# Sequence changes in a minibinder against an archaeal ArnR1-like protein

The target was an archaeal ArnR1-like winged helix-turn-helix domain-containing protein.

Target sequence: MTRSKSPPPSKAAERLMEYLDIIKMAQDQRGKALWYDIYRRAGNQYQTDSMIQYLQDNGLIGGNKEEGYHMTEKGHTWHDILKKHRDLVGVLTRELSGDRRKEW

Starting binder sequence: MKVSSSEIFDRNPPILQRLIGRLEEILKEASKGKKSKKTRKKKLRRLKEVFKQFDKWMKPLEEAARELEREFKRDFRRR

Predicted complex (target, then binder):
């Protein structure tokens, strides 16, 4: 989608966006996100638990493993910010560099 | 008194939303016309500056994520 290096700093921000996106999609589809939804991205139990704890500690998600997780209002706010930023980077790259993806 | 990470997630959204709004405005102006190369270069400079400000306000999140990555590194996933 976006190929620019203009916003390179955010491995952390990109990772956060990806996890929030996973949780939002699971919540939209099933009403809640499960531990395994996050595990599929994280790849191991320690990283899964650490990411969930981080998201919970910062108030971005609520719930627990048994009942499932959901995004809080703060989580939705940050998801929206990060998504818009990524989209704008993509548009900026195409618009101002003149380097549109050509369909050859 | 409170967690510093939580403070960032509480305080920074309005600033980041304003910066997003500024980016959208600059893009509207840029898409409006094909001006001289000098004018385009100036607009690109402005956009880079706003992106730098956005990254500045995201910096505490990056620092917190670095600590998380160190824990992942112990897991040998990152080298």

All structures and outcomes described here were computed predictions, and none was confirmed by experiment.

## E62D

Set against the starting design, the E62D variant was predicted to bind better, and it became the parent for subsequent changes. In the binder's second helix, Glu62 had only grazed target Ser10 and Ala12. Asp62 rested against Ser10 and hydrogen-bonded to it and to the backbone of target Lys11 and Ala12. The shorter side chain probably placed its carboxylate better at the start of this target helix, where backbone amides lack partners.

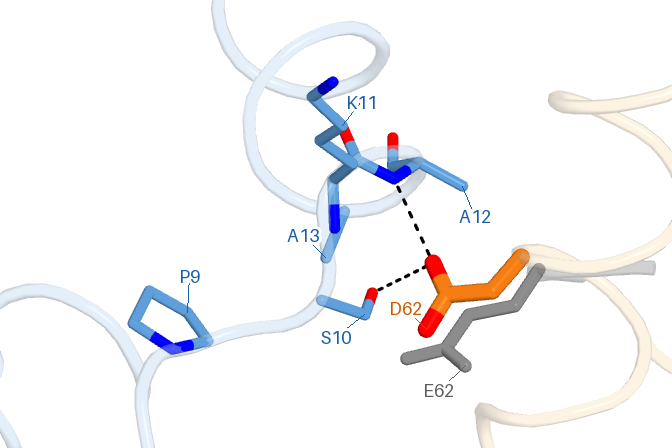
E62D beside target Ser10, Lys11 and Ala12, with the old side chain in gray, the new one in orange and target residues in blue. The close-ups each come from a single predicted structure, whose polar contacts are dashed; the description keeps to bonds found in a majority of the models.

## K59R

The modelled complex bearing K59R was about as tight as that of the parent, which was retained. Neither lysine nor arginine at this second-helix position made a lasting target contact. Binder Leu68 gained packing against target Tyr54, without evident benefit.

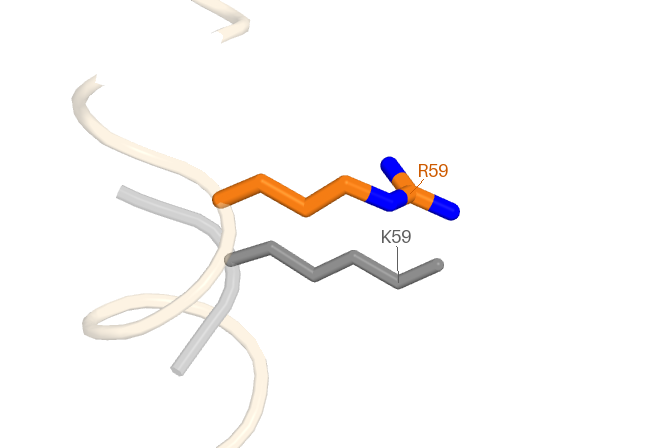
K59R, with no target residue near enough to be drawn.

## D10Y/D62L/F76Y

D10Y/D62L/F76Y was expected to lower affinity sharply and was discarded. The variant could not be placed reliably on the target, so any explanation rested on the parent. There, binder Asp10 formed a salt bridge with target Lys74, while binder Phe76 merely brushed target Asn44. Tyrosine could not supply that salt bridge, nor could a leucine side chain reproduce the hydrogen bonds of binder Asp62. Either loss may have mattered.

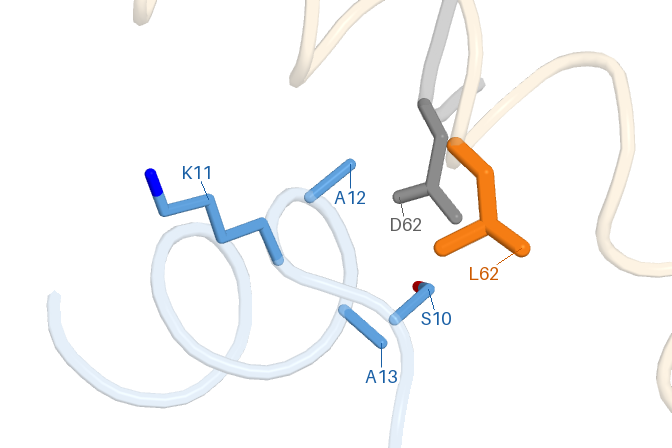
D62L near target Ser10, Lys11 and Ala12, with the variant superimposed on the parent's pose.

## A65E/F72Y/D75R

With A65E/F72Y/D75R, the binder was predicted to hold the target more tightly, and all three second-helix changes were carried forward. Binder Ala65 had simply rested on target Ala12; Glu65 added a hydrogen bond to that residue's backbone and a salt bridge with target Arg15. Binder Tyr72 kept the phenylalanine's contact with target Gln47 and also reached target Tyr46, as did binder Phe76 and the new Arg75, where aspartate had found no partner. Both charge pairing and better coverage of the aromatic ring plausibly contributed.

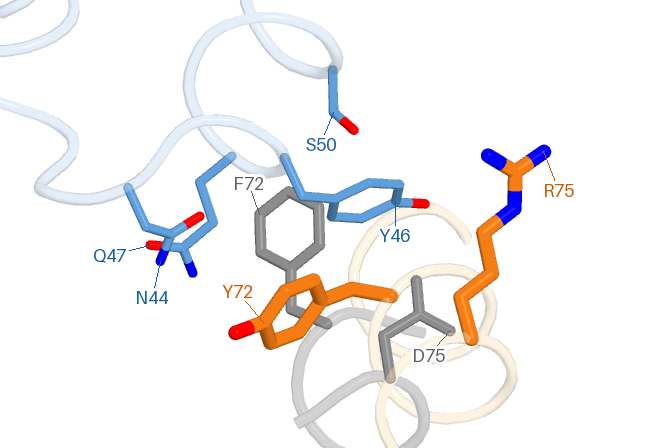
F72Y and D75R with target Asn44, Tyr46, Gln47 and Ser50.

## L23E/L61P

When the binder took on L23E/L61P, its predicted engagement was severely impaired, and the parent was kept. No dependable binding arrangement emerged. Binder Leu23, in the first helix, had lain against target Leu88, a poor neighbour for a carboxylate. Binder Leu61 had only skimmed target Ala12 and Tyr54, but proline there could have distorted the second helix.

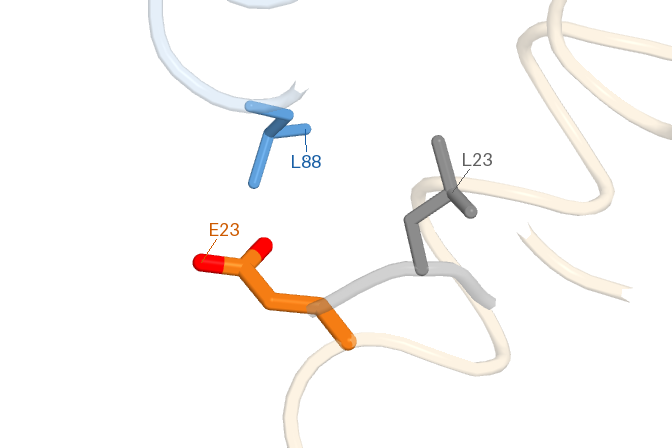
L23E beside target Leu88, with the variant overlaid on the parent's pose.

## F9T/R40I/K48L

F9T/R40I/K48L made computed binding much weaker and was rejected. The variant's position on the target was uncertain. In the parent, Phe9 had nestled among target Leu16, Tyr54, Asn58, Leu60 and Trp78, a largely hydrophobic site that threonine was probably too small and polar to fill. Binder Arg40 had formed salt bridges with target Glu95 and Asp99, which isoleucine could not do, and binder Lys48 had touched target Leu96. The separate costs remained unknown.

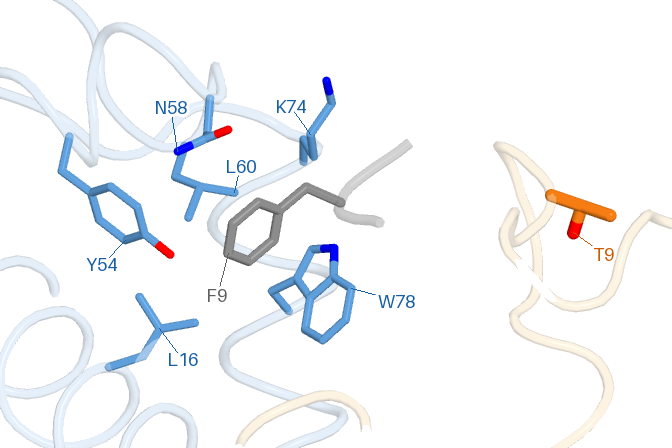
F9T among target Leu16, Tyr54, Asn58, Leu60 and Trp78, with the variant placed in the parent's pose.

## P13G/R75N/F76R

Compared with the parent, the P13G/R75N/F76R variant was far inferior in predicted binding and was dropped. Binder Pro13 had fitted against target Thr77, Trp78 and Ile81, whereas glycine scarcely reached the latter two. Binder positions 75 and 76 both lost target Tyr46. Elsewhere, binder Glu69 gained a salt bridge with target Arg15, while binder Glu65 lost its hydrogen bond to target Ala12. Thinner packing on both binder helices was a likely cause.

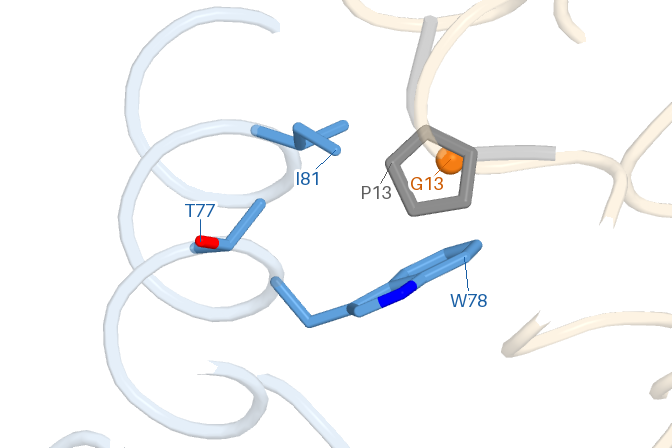
P13G with target Thr77, Trp78 and Ile81.

## F54Y/E65G/F76R

The complex bearing F54Y/E65G/F76R was predicted to be looser, so the parent stood. Binder Tyr54 gained a hydrogen bond to target His85 but lacked the phenylalanine's contact with target Ile81. Binder Gly65 gave up the interactions of glutamate with target Ala12 and Arg15, and binder Arg76 hardly met target Tyr46. These losses, perhaps with glycine's low helix propensity, seemed to outweigh the gains.

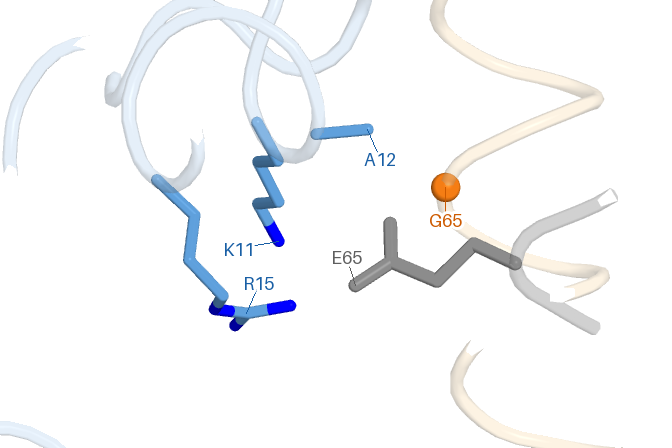
E65G with target Lys11, Ala12 and Arg15.

## K52R/L61K

K52R/L61K was expected to reduce affinity greatly and was not retained. No reliable complex was obtained, and the parent's contacts explained little: binder Lys52 had no stable partner, and Leu61 touched the target only lightly. A lysine at position 61 might have been repelled near target Lys11 and Arg15. Both variants that replaced Leu61 fared badly, although each carried another change.

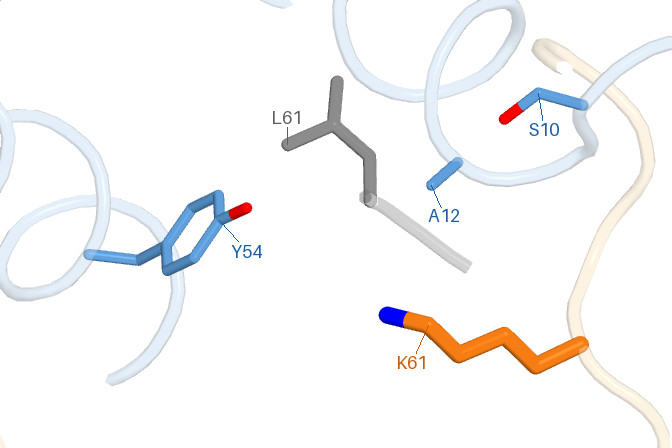
L61K near target Ser10, Ala12 and Tyr54, with the variant superimposed on the parent's pose.

## R75K

With R75K, the modelled binder held the target about as tightly, and arginine was kept. Lysine lay against target Tyr46 as arginine had, suggesting that either long, basic side chain served here. Binder Glu65 lost its packing against target Arg15 at no clear cost.

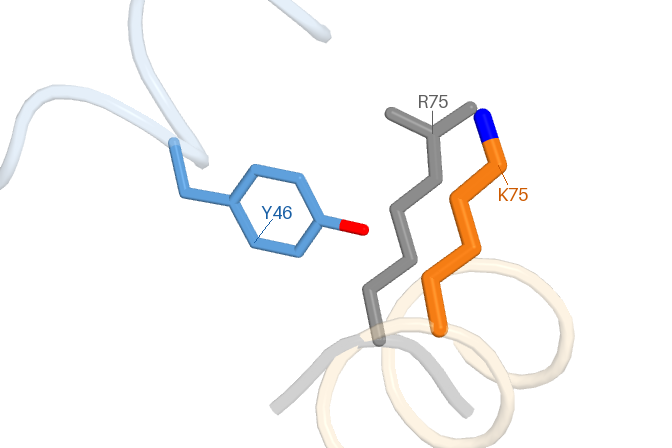
R75K beside target Tyr46.

## K28A

When the binder took on K28A, its predicted engagement was preserved, and the parent remained unchanged. Neither side chain at this first-helix position contacted the target consistently, which probably explained why the charge was dispensable.

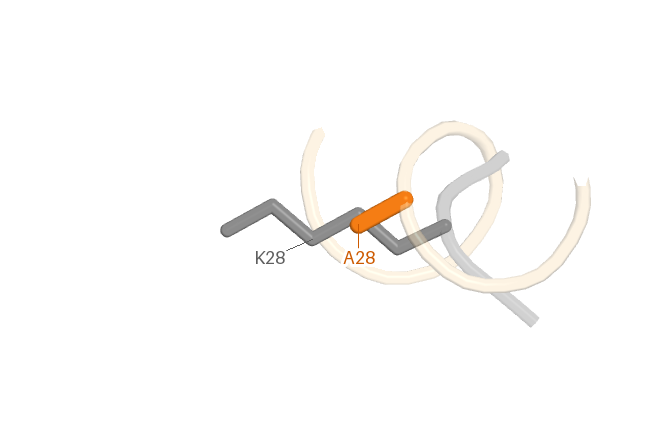
K28A, with no target residue close enough to appear.

## S31R/L47A

S31R/L47A made predicted binding stronger and gave the new parent. Binder Ser31 had no lasting partner, but the longer Arg31 reached from the first helix to target Val91 and formed a salt bridge with target Glu95. Binder Leu27 also gained contact with target Leu88. In the second helix, Ala47 kept little of the leucine's contact with target Leu92. The new charge pair offered a plausible explanation, although neither change was tested alone.

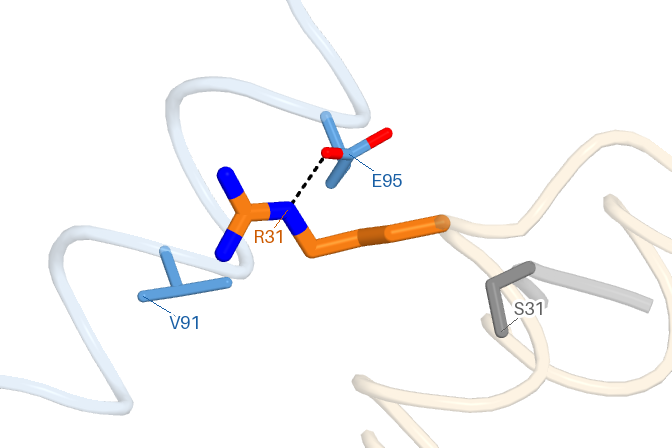
S31R with target Val91 and Glu95, with the previous binder overlaid on the new pose.

## L16I/F76Y

Against this parent, the L16I/F76Y variant showed far inferior computed binding and was set aside. The local contacts did not explain this: binder Ile16 still met target Trp78 and Ile81, and binder Tyr76 still met target Tyr46. Amid gains elsewhere, binder Ile20 lost target Leu88, and binder Asp62 lost its packing against target Ser10 and its hydrogen bond to target Lys11. The damage may therefore have been indirect.

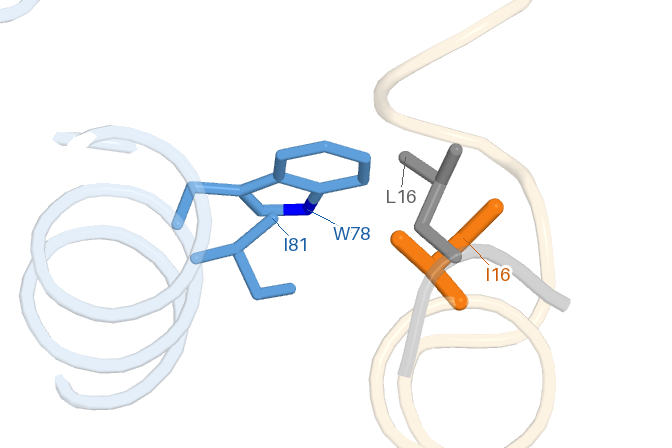
L16I with target Trp78 and Ile81.

## Q17F/I20T

The modelled complex bearing Q17F/I20T was looser, and neither change was kept. Binder Phe17 added target Thr77 to the glutamine's contact with target Ile81. However, binder Ile20 had spanned target Lys84, His85 and Leu88, and threonine retained only His85. The loss of nonpolar surface probably outweighed the gains, which included a salt bridge between binder Glu24 and target Lys84.

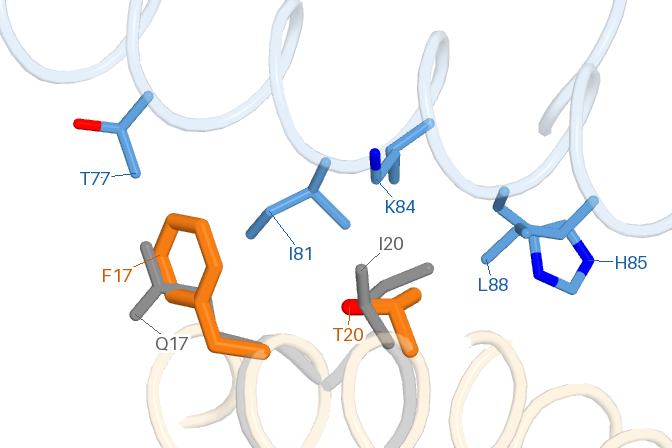
Q17F and I20T with target Thr77, Ile81, Lys84, His85 and Leu88.

## F51L/E69Q

F51L/E69Q was expected to raise affinity and was carried forward. Binder Leu51 kept the phenylalanine's contacts with target His85 and Val89, but not those with Leu88 and Leu92. Binder Gln69 hydrogen-bonded to target Ser50, whereas glutamate had lacked a stable partner. Binder Ala47, Leu61 and Glu65 also settled against target Leu92, Ala12 and Tyr54, respectively. The neutral amide, a better-seated second helix or both may have been responsible.

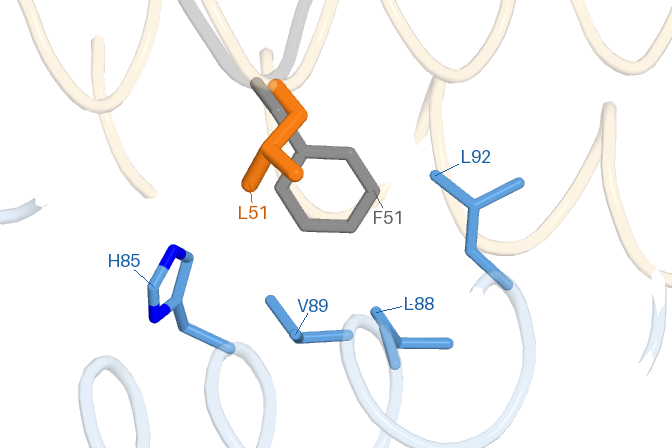
F51L with target His85, Leu88, Val89 and Leu92.

## R11A/P13G/K73D

With R11A/P13G/K73D, the binder was predicted to bind far less tightly, and the parent was retained. Binder Arg11 and Lys73 had made little or no target contact, and their replacements made no lasting one. Gly13 again lost the close fit of proline against target Thr77, Trp78 and Ile81, and nearby binder Asn12 and Leu16 lost target Trp78 and Ile81, respectively. This recurrence implicated P13G without isolating it.

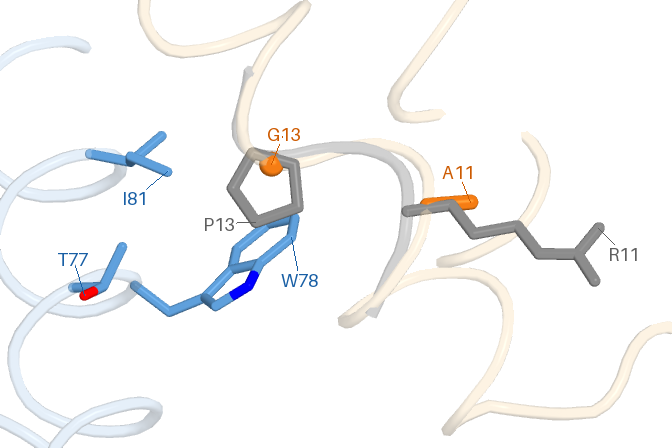
P13G and R11A with target Thr77, Trp78 and Ile81.

## S6P/L44K

Once the binder carried S6P/L44K, its computed engagement was impaired, and the variant was discarded. Binder Pro6 lost the serine's backbone hydrogen bond to target Asn58. Binder Lys44 kept the leucine's contact with target Leu96 but not with Glu95, despite the complementary charge. The binder also shifted on the target, and its Arg40 lost the salt bridge with target Glu95. Either change could have prompted this movement.

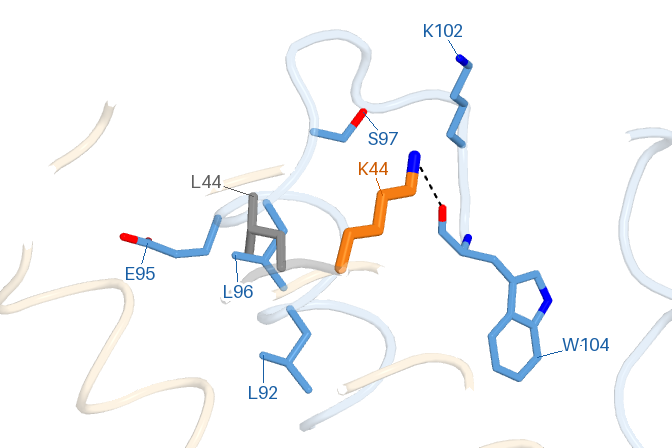
L44K with nearby target residues, including Leu92, Glu95 and Leu96.

## L68Q/F76L

L68Q/F76L made no appreciable difference to predicted binding and was not adopted. Binder Gln68 stayed against target Tyr54 and added hydrogen bonds to target Asp57 and Asn58. Binder Phe76 had covered target Tyr46, Asp49, Ser50 and Gln53, whereas leucine reached only Tyr46. Target Asp57 also exchanged a hydrogen bond from binder Tyr72 for a salt bridge with binder Arg75. Gains and losses apparently cancelled.

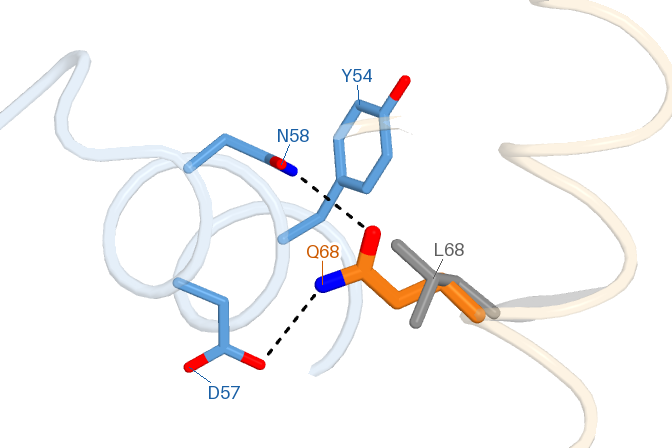
L68Q with target Tyr54, Asp57 and Asn58.

## S31R/L47A/F51L/E62D/A65E/E69Q/F72Y/D75R

The best design combined these retained changes. It had a confidently modelled interface and was predicted to bind far better than the starting binder.

Final binder sequence: MKVSSSEIFDRNPPILQRLIGRLEEILKEARKGKKSKKTRKKKLRRAKEVLKQFDKWMKPLDEAERELQREYKRRFRRR

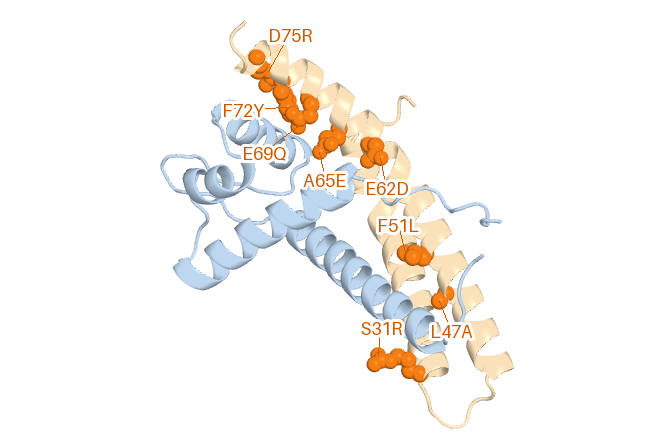
The final complex, with the target in pale blue, the binder in pale orange and side chains that differ from the start as orange spheres.

The predictions favored a nonpolar face on the binder's first helix: aromatic Phe9 in the site beside target Trp78, followed by Pro13, Leu16, Ile20, Leu23 and Leu27 along the target surface from Thr77 to Leu92. Binder Leu44, Leu51 and Phe54 extended this face on the second helix. More bulk was not always preferred, since positions 47 and 51 shrank in improved variants.

Around this core, the predictions favored polar side chains of suitable length and charge. Binder Asp62, at target Ser10 to Ala12, was the only improvement shown in isolation. The best design also paired binder Glu65 with target Arg15, binder Asp10 with target Lys74, binder Arg31 and Arg40 with target Glu95, and binder Gln69 with target Ser50. The rings of binder Tyr72 and Phe76 covered the target helix from Tyr46 to Asp57.

Binder positions 28 and 59 tolerated the changes tried, and position 75 accepted either basic residue. The predictions disfavored variants with glycine at 13 or 65, proline at 6 or 61, polar or charged replacements at 9, 20, 23, 44 or 61, or hydrophobic replacements of the paired charges. Even isoleucine at 16, and tyrosine or arginine at 76, appeared only in poorer variants. All of these came in combination with other changes, so their individual costs remained inferences.